# Side-chain swaps in a nanobody against a Nocardiopsis phosphatase-domain protein

The surface this nanobody covered was a mix of helices and loops, with a hydrophobic patch on one helix and charged and polar groups nearby. It belongs to a tyrosine specific protein phosphatases domain-containing protein from Nocardiopsis, and the sequence here may be just one domain. All structures and effects on binding were computed, and none has been tested experimentally.

Target: MRWGAGEVGIVTVVTNDGFLLPSAPNFRDLGGHRTKEGRTVRDGLLYRSDALHTLTEQERTTYDGFGIRQLIDLRSSHERDRLPDLIPDGAEYTAIGVQRTESAGANFIDLFGDPEQARIAFGDGAAEKYMYEVYRGLVTDTEALDGYRDLVERAAKGPTSLVFHCSAGKDRTGWGAAVLLTILGVDREVVVADYVVSNDRQEATDHWMRLLSQESGLPWEDIQPMTRVKPDYLNSAFALVDQEYGSFDAYVAGGLKLTGATIESLKARMLA

Starting nanobody: EVQLVESGGGLVQAGGSLRLSCVASGIDLSNYFMAWYRQPPGNERDWVATIVRELTDYADSVKGRFTVSRDNAKNTLYLQMNSLEPEDTATYYCWDYIDKIWGQGTLVTVSS

In silico complex, binder last:
Amino acid sequence: MRWGAGEVGIVTVVTNDGFLLPSAPNFRDLGGHRTKEGRTVRDGLLYRSDALHTLTEQERTTYDGFGIRQLIDLRSSHERDRLPDLIPDGAEYTAIGVQRTESAGANFIDLFGDPEQARIAFGDGAAEKYMYEVYRGLVTDTEALDGYRDLVERAAKGPTSLVFHCSAGKDRTGWGAAVLLTILGVDREVVVADYVVSNDRQEATDHWMRLLSQESGLPWEDIQPMTRVKPDYLNSAFALVDQEYGSFDAYVAGGLKLTGATIESLKARMLA
Amino acid sequence: EVQLVESGGGLVQAGGSLRLSCVASGIDLSNYFMAWYRQPPGNERDWVATIVRELTDYADSVKGRFTVSRDNAKNTLYLQMNSLEPEDTATYYCWDYIDKIWGQGTLVTVSS
Repeated sequence: MRWGAGEVGIVTVVTNDGFLLPSAPNFRDLGGHRTKEGRTVRDGLLYRSDALHTLTEQERTTYDGFGIRQLIDLRSSHERDRLPDLIPDGAEYTAIGVQRTESAGANFIDLFGDPEQARIAFGDGAAEKYMYEVYRGLVTDTEALDGYRDLVERAAKGPTSLVFHCSAGKDRTGWGAAVLLTILGVDREVVVADYVVSNDRQEATDHWMRLLSQESGLPWEDIQPMTRVKPDYLNSAFALVDQEYGSFDAYVAGGLKLTGATIESLKARMLA
Repeated sequence: EVQLVESGGGLVQAGGSLRLSCVASGIDLSNYFMAWYRQPPGNERDWVATIVRELTDYADSVKGRFTVSRDNAKNTLYLQMNSLEPEDTATYYCWDYIDKIWGQGTLVTVSS
């Protein structure tokens, strides 16, 4: 049960199949996706990640070498204060909260110290129900609307190439990536496929969460909904967009309040 | 702010012993999953030992010589290193699996 020993030391940045930053394993380029119209999202401009608060010296050299000009932190103030980001050389740092201040993810570990409270919080489908409420909030909450608007505007108009992230890089970041790629014309199937890549980047987290689940007597199926992404979570957010706004384009214009000029600037910048 | 601060490194002759400490703040080590890693000069970081609640595990190269432990009252992780060899020369780091954060490192030099 030795998590990460050889993989941290073996995973290199020289392969397209490896992790670019093993200490932040969900770090990746969103470039390379094709649009329905046959254009391609350019490499080296949009990155997504898990939190970027720690890197080895070799990873720091790689990180600084991407030429990233904006680091956009979607985490709450509590998360940011607890684990401050490493800012790439030459980048602006911007904090953009996309959730209400209250967070159920505030103490997974503390809940395992109290199995009765963990069973109440996560048992009988409660964890999955909570995750659907998280995605509902990413669509409907004022903080989310303002924050994802700001993300798209910075991608379209700010210094070129940016990374945006949350804690695990799966949910808040996952919706942000889904919004950007959908605006750029990437097909829904491809957007969902990119979203689920985060599950391949959660192996260390999954390993120790399974151990905690076993030691706490909590069934893994009660916990897993919080530790992974599921296409149903993302699709529920898209379905809610359709319900509330009538279409994704109407959500962009009316919900995020992005102008056609901003959208055209984003496409001109990001598509080849 | 979560911080991990290692100490106890230094110069030691082969066959000697050192105890490294990793003092944590911003977390409660009693519930955490922790590891020691080491980075030999010019090399990648190598896993040394893990402690998960009461379970411990070790890299083959250090089994029987190194012991990981913790003192929850002091919120401190330890690595007791005995029968040190020149090949144990490295900067030693503690790792927090939950927050995915490295400590600052402490240099151990084992002279022949």

Residues are numbered sequentially along each chain, not by an antibody scheme. At the start, the binder's CDR3 loop reached the target's D50, H53, R82, I109 and W208, while CDR2 met E215. A script chose the swaps, and each trial was built on and compared with the working design, the best one so far.

## Trial 1: Position 29

The swap was L to Y at position 29, in CDR1, where the leucine had no steady contact with the target. Predicted binding was stronger, and this became the working design.

The tyrosine only grazed the target's R82 and D110. The binder also shifted, costing its Y32 a hydrogen bond to target R82 and its F33 a contact with target L211. These contacts did not explain the gain.

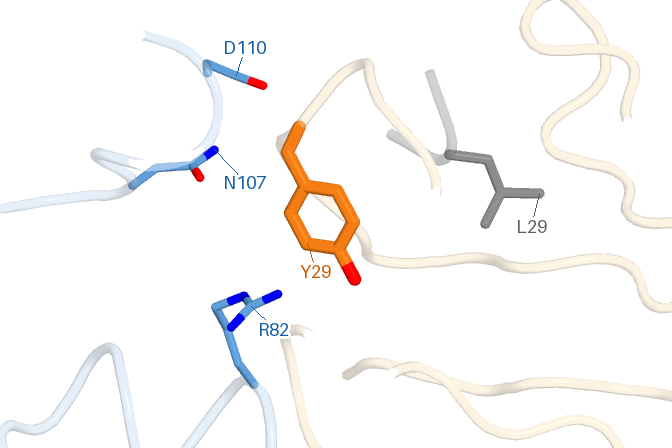
L to Y at position 29 near target R82, N107 and D110, with the old binder laid onto the new pose, the old side chain gray, the new one orange and target residues blue. In every panel, a dashed line is a polar contact in that particular model; only those that persist from model to model count as bonds in the text.

## Trial 2: Positions 54, 55, 97 and 100

CDR2 received E to R at position 54 and L to V at position 55. The glutamate had sat near the target's like-charged E215, which the leucine brushed. CDR3 received Y to L at position 97, which lay against target W208, and K to R at position 100, which had a salt bridge to target D50 and a backbone hydrogen bond to H53.

Predicted affinity increased, and all four swaps were carried forward.

The binder's R54 formed a salt bridge with E215, V55 rested on L211 and E215, and L97 stayed on W208. R100 kept the lysine's bonds and added one to the backbone of target S23. As the pose shifted, the binder's W47, T50 and V52 gained contacts along the target's H207 to L212 helix, while its N-terminus lost some. Relieving the charge repulsion plausibly helped, but no swap was isolated.

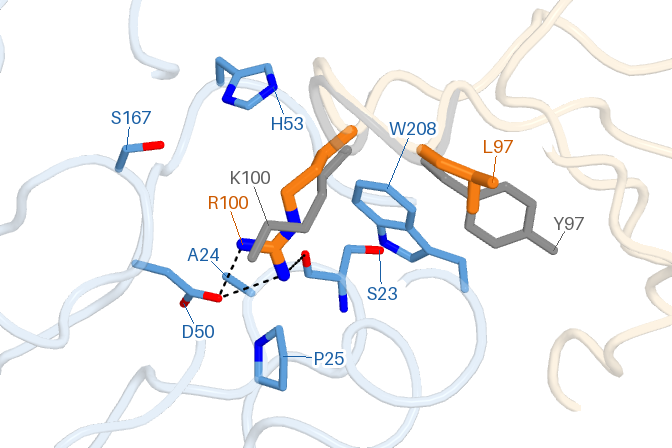
K to R at position 100 and Y to L at position 97, with target residues including S23, D50, H53 and W208.

## Trial 3: Positions 26, 54, 95 and 99

This trial combined G to A at position 26, R to F at position 54, W to T at position 95 and D to E at position 99. The glycine had grazed target R82, the arginine paired with E215, and the tryptophan lay against T54. The aspartate had a salt bridge to R82 and also contacted H53 and L83.

Predicted binding was far weaker, so the working design stayed.

The binder's E99 kept the aspartate's contacts, but A26 and T95 had no steady partners, and F54 only brushed E215. Losing a bulky ring and a complementary charge together may have been costly, though the blame could not be divided.

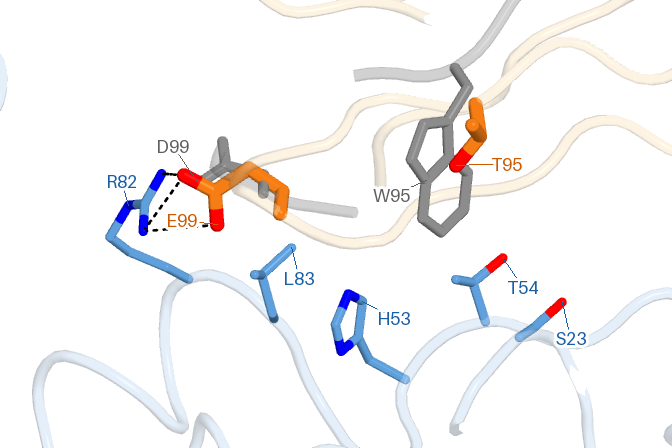
D to E at position 99 and W to T at position 95, with target S23, H53, T54, R82 and L83.

## Trial 4: Position 31

Next came N to V at position 31, a CDR1 site without a steady target contact. Predicted binding was essentially unchanged, and the swap was not kept. Valine found no partner either, which probably explains why polarity mattered so little here.

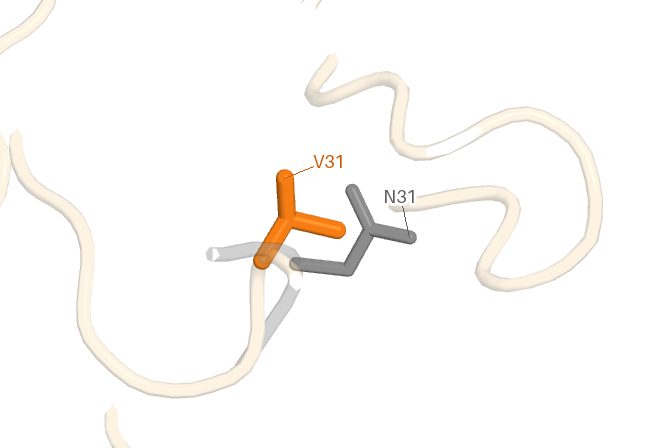
N to V at position 31, with no target residue close enough to draw.

## Trial 5: Position 98

In CDR3, I to V at position 98 shortened a side chain that rested on the target's I109 and W208. The variant scored about level with the working design, which was retained. Valine reached both residues, so the extra carbon of isoleucine appeared dispensable.

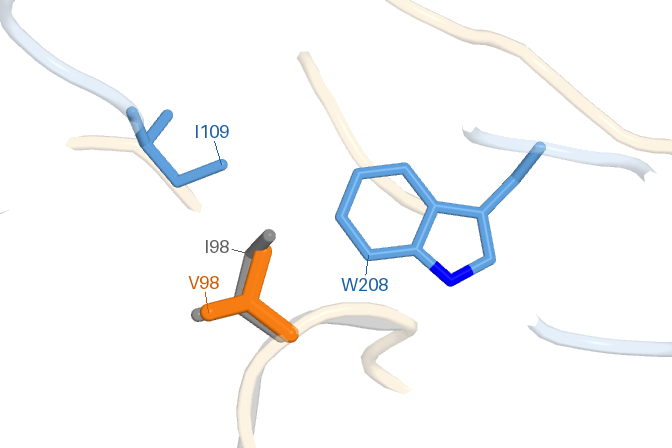
I to V at position 98, beside target I109 and W208.

## Trial 6: Position 52

The swap was V to E at position 52, where the CDR2 valine nestled against the target's W208, L211 and L212. It was computed to be strongly unfavorable and was discarded.

Of those partners the glutamate kept only L211, and its charge lay close to target E215. The binder's R54 and V55 also lost their hold on E215. A carboxylate on a hydrophobic patch gives up favorable contact with water, and the neighboring acid probably added repulsion.

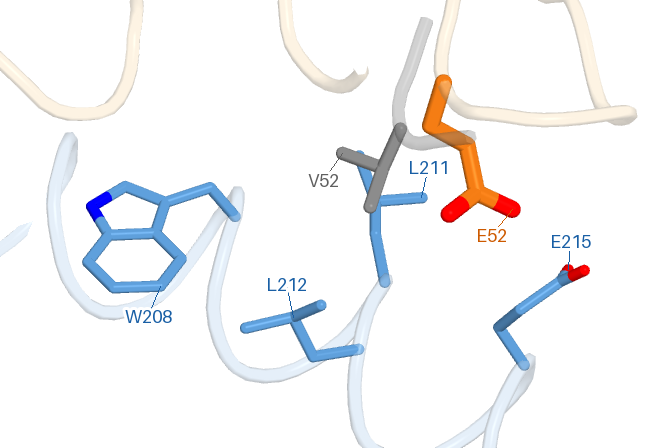
V to E at position 52, with target W208, L211, L212 and E215.

## Trial 7: Positions 52, 57 and 99

Here the swaps were V to P at position 52, D to E at position 57 and D to E at position 99. The valine had occupied the target's hydrophobic patch, D57 had hydrogen bonded to target H207 and touched L211, and D99 had paired with target R82.

Predicted affinity decreased sharply, and none was kept.

The binder shifted, leaving its P52 just grazing E215 and its E57 without steady contact, although E99 held its partners. Its W47 and T50 also came off the helix. Proline may have distorted CDR2, but its effect was not tested alone.

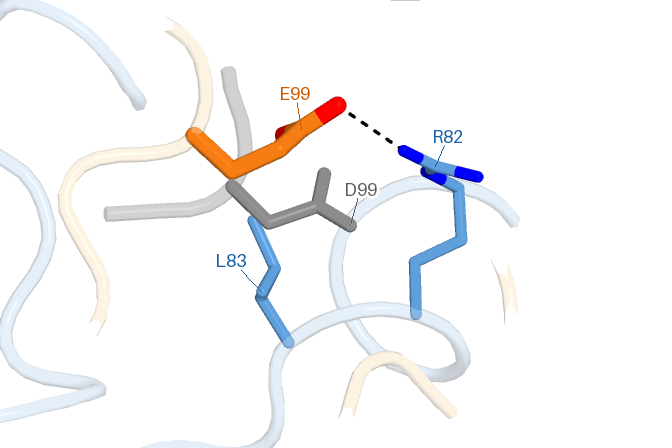
D to E at position 99, with target R82 and L83.

## Trial 8: Positions 26, 57 and 98

G to F at position 26 was joined by D to E at position 57 and I to V at position 98. The old residues had, respectively, brushed target R82, contacted H207 and L211, and leaned on I109 and W208.

Predicted binding was reduced, leaving the working design in place.

All three new residues kept those partners, but the binder's W47 and T50 lost target H207 and L211. Since V98 alone had made little difference, suspicion fell on the other swaps. The longer acid at 57 may have nudged its neighbors off the helix.

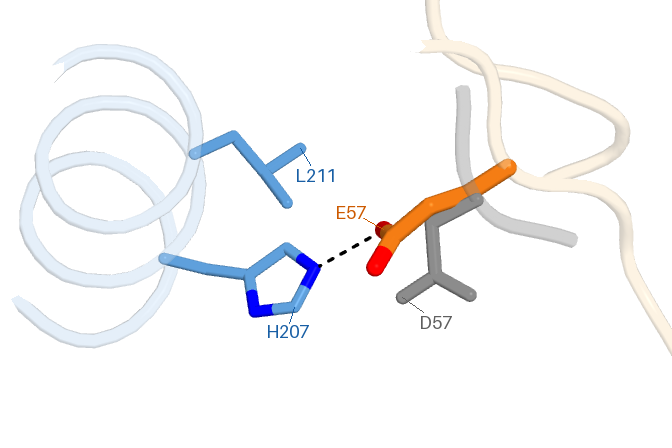
D to E at position 57, with target H207 and L211.

## Trial 9: Position 32

This trial tested Y to D at position 32, where the tyrosine had no steady target contact in the working design. Predicted affinity hardly moved, and the swap was set aside. The aspartate also made no lasting contact, suggesting that this position now lay outside the interface.

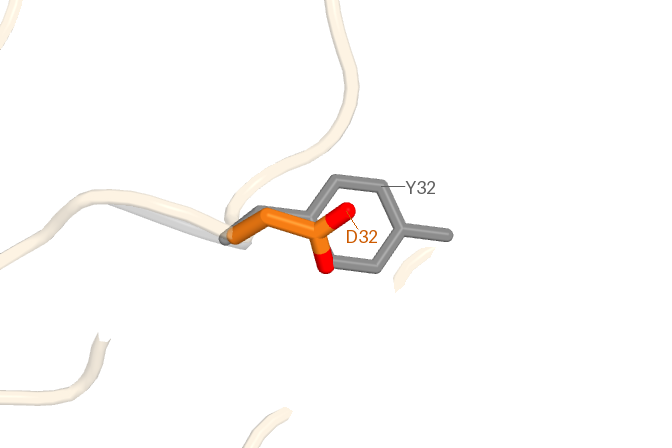
Y to D at position 32, with no target residue near enough to show.

## Trial 10: Positions 53, 57 and 98

The swaps were R to Y at position 53, D to L at position 57 and I to F at position 98. The arginine had formed a salt bridge with target E215, the aspartate a hydrogen bond with H207, and the isoleucine hydrophobic contacts with I109 and W208.

The variant scored far below the working design and was dropped.

In a shifted pose, the binder's Y53 and L57 made only glancing contacts. F98 lay against target F108 and I109 but left W208, as did the binder's F33. The loss of polar bonds and a bulkier residue at 98 could each have contributed.

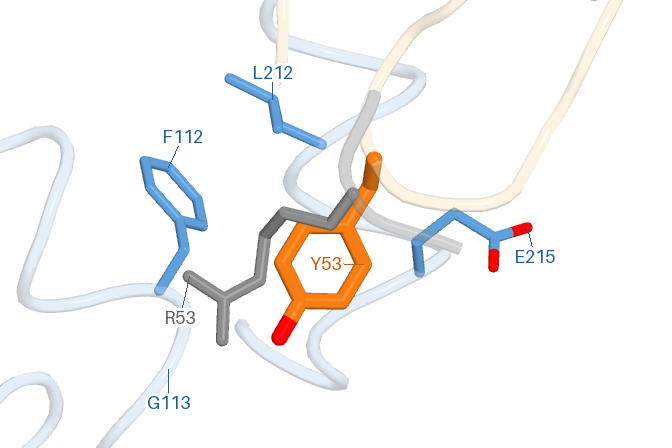
R to Y at position 53, with target F112, G113, L212 and E215.

## Trial 11: Positions 28, 31 and 32

CDR1 received D to T at position 28, N to V at position 31 and Y to D at position 32. None of the old residues had a steady target contact.

Predicted binding was improved, and all three swaps entered the working design.

The binder's T28 hydrogen bonded to target R82, and its Y29 now rested on I109 and hydrogen bonded to D110. V31 and D32 still had no steady partners. Each of those two had been neutral alone, making T28 the likeliest contributor, although a joint effect on the loop remained possible.

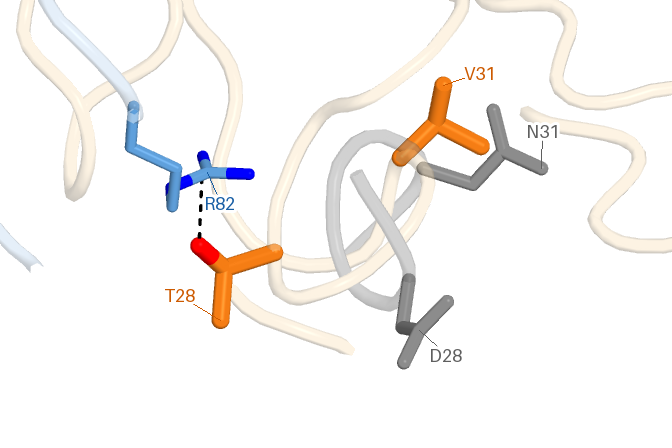
D to T at position 28 and N to V at position 31, with target R82 and the old binder laid onto the new pose.

## Trial 12: Position 98

I to V at position 98 was tried on the updated design, where the isoleucine still touched target I109 and W208. Predicted binding stayed about the same, and isoleucine was retained. Valine kept W208 but lost I109, so that particular contact seemed to add little.

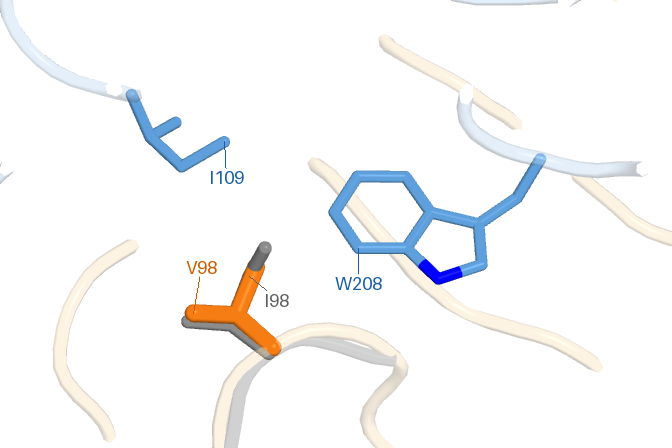
I to V at position 98, shown with target I109 and W208.

## Trial 13: Positions 29, 54 and 98

This set comprised Y to H at position 29, R to H at position 54 and I to L at position 98. The tyrosine had engaged target I109 and D110, the arginine E215, and the isoleucine I109 and W208.

The combination was computed to be unfavorable and was not carried forward.

The binder's H29 had no steady contact, and its T28 lost the bond to target R82. H54 made a hydrogen bond to E215 in place of the salt bridge, while L98 kept its partners. The loosening of CDR1 was a plausible cause, though not an isolated one.

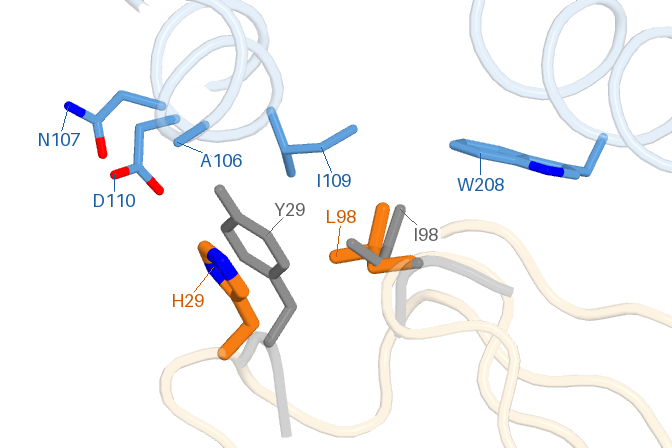
I to L at position 98 and Y to H at position 29, with target residues including I109, D110 and W208.

## Trial 14: Positions 54, 97 and 98

R to K at position 54 came with L to P at position 97 and I to V at position 98. The arginine had paired with target E215, and both CDR3 residues had lain against W208, with the isoleucine also reaching I109.

Predicted affinity decreased, so the working design stood.

The binder's K54 only skimmed E215, while P97 and V98 kept their partners. The pose shifted, separating the binder's F33 from target L212 and its R53 from F112. Proline restricts the backbone and may have reshaped CDR3.

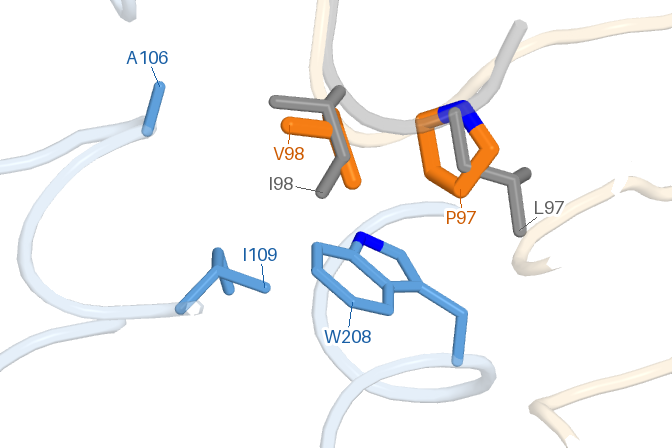
I to V at position 98 and L to P at position 97, with target A106, I109 and W208.

## Trial 15: Position 26

The swap was G to Y at position 26, whose backbone now hydrogen bonded to target R82. Predicted binding showed no real change, and glycine stayed. The bond survived, presumably because it did not depend on the side chain.

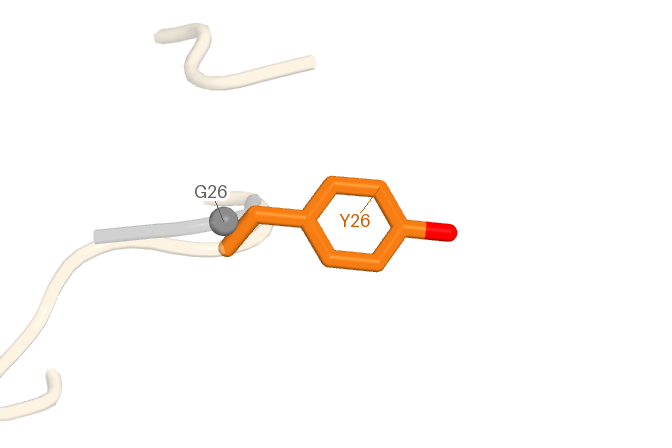
G to Y at position 26, with no target residue close enough to draw.

## Trial 16: Position 54

R to K at position 54 was tested alone, replacing an arginine that formed a salt bridge with target E215. The variant scored about even with the working design and was not adopted.

Lysine only brushed E215, so a close salt bridge here appeared unnecessary, at least with the positive charge retained. With K54 and V98 each neutral alone, P97 became the main suspect in trial 14.

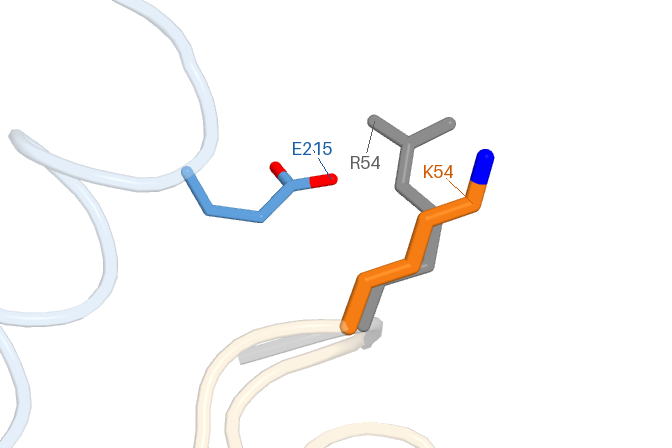
R to K at position 54, beside target E215.

## The resulting design

The best design overall came from trial 11 and carried the swaps from trials 1, 2 and 11. Its predicted binding was far stronger than that of the starting nanobody, and its interface was modeled with confidence.

Final nanobody: EVQLVESGGGLVQAGGSLRLSCVASGITYSVDFMAWYRQPPGNERDWVATIVRRVTDYADSVKGRFTVSRDNAKNTLYLQMNSLEPEDTATYYCWDLIDRIWGQGTLVTVSS

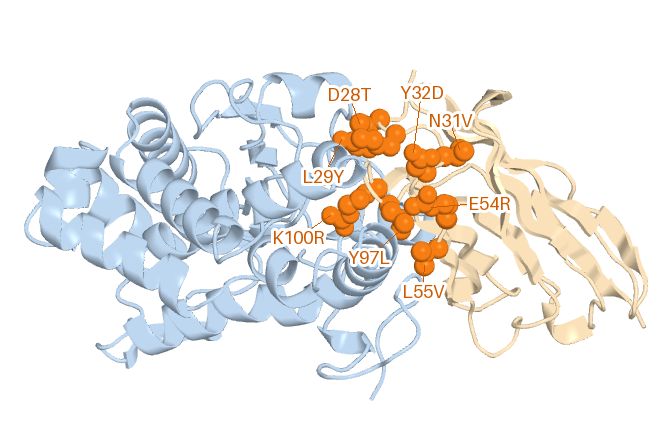
The whole final complex, with the target pale blue, the binder pale orange and side chains that differ from the start as orange spheres.

## What this target wants from a binder

The predictions favored hydrophobic cover for the target's I109, W208, L211 and L212, supplied by the binder's F33, V52, V55, L97 and I98. The clearest single lesson was to keep valine over glutamate at 52, while 98 accepted either isoleucine or valine.

Around that patch, the favored designs matched charges: binder R53 and a basic residue at 54 near target E215, binder R100 at target D50, and binder D99 at target R82. Hydrogen bonds from the binder's T28, Y29 and D57 reached the target's R82, D110 and H207. Much of this evidence came from combined swaps, so individual contributions remained uncertain. Binder positions 26, 31 and 32 tolerated the single swaps tried.

The predictions argued against acidic side chains near target E215 and, more tentatively, against proline at binder positions 52 or 97 and against replacing the polar residues at 53 and 57 with large, uncharged ones.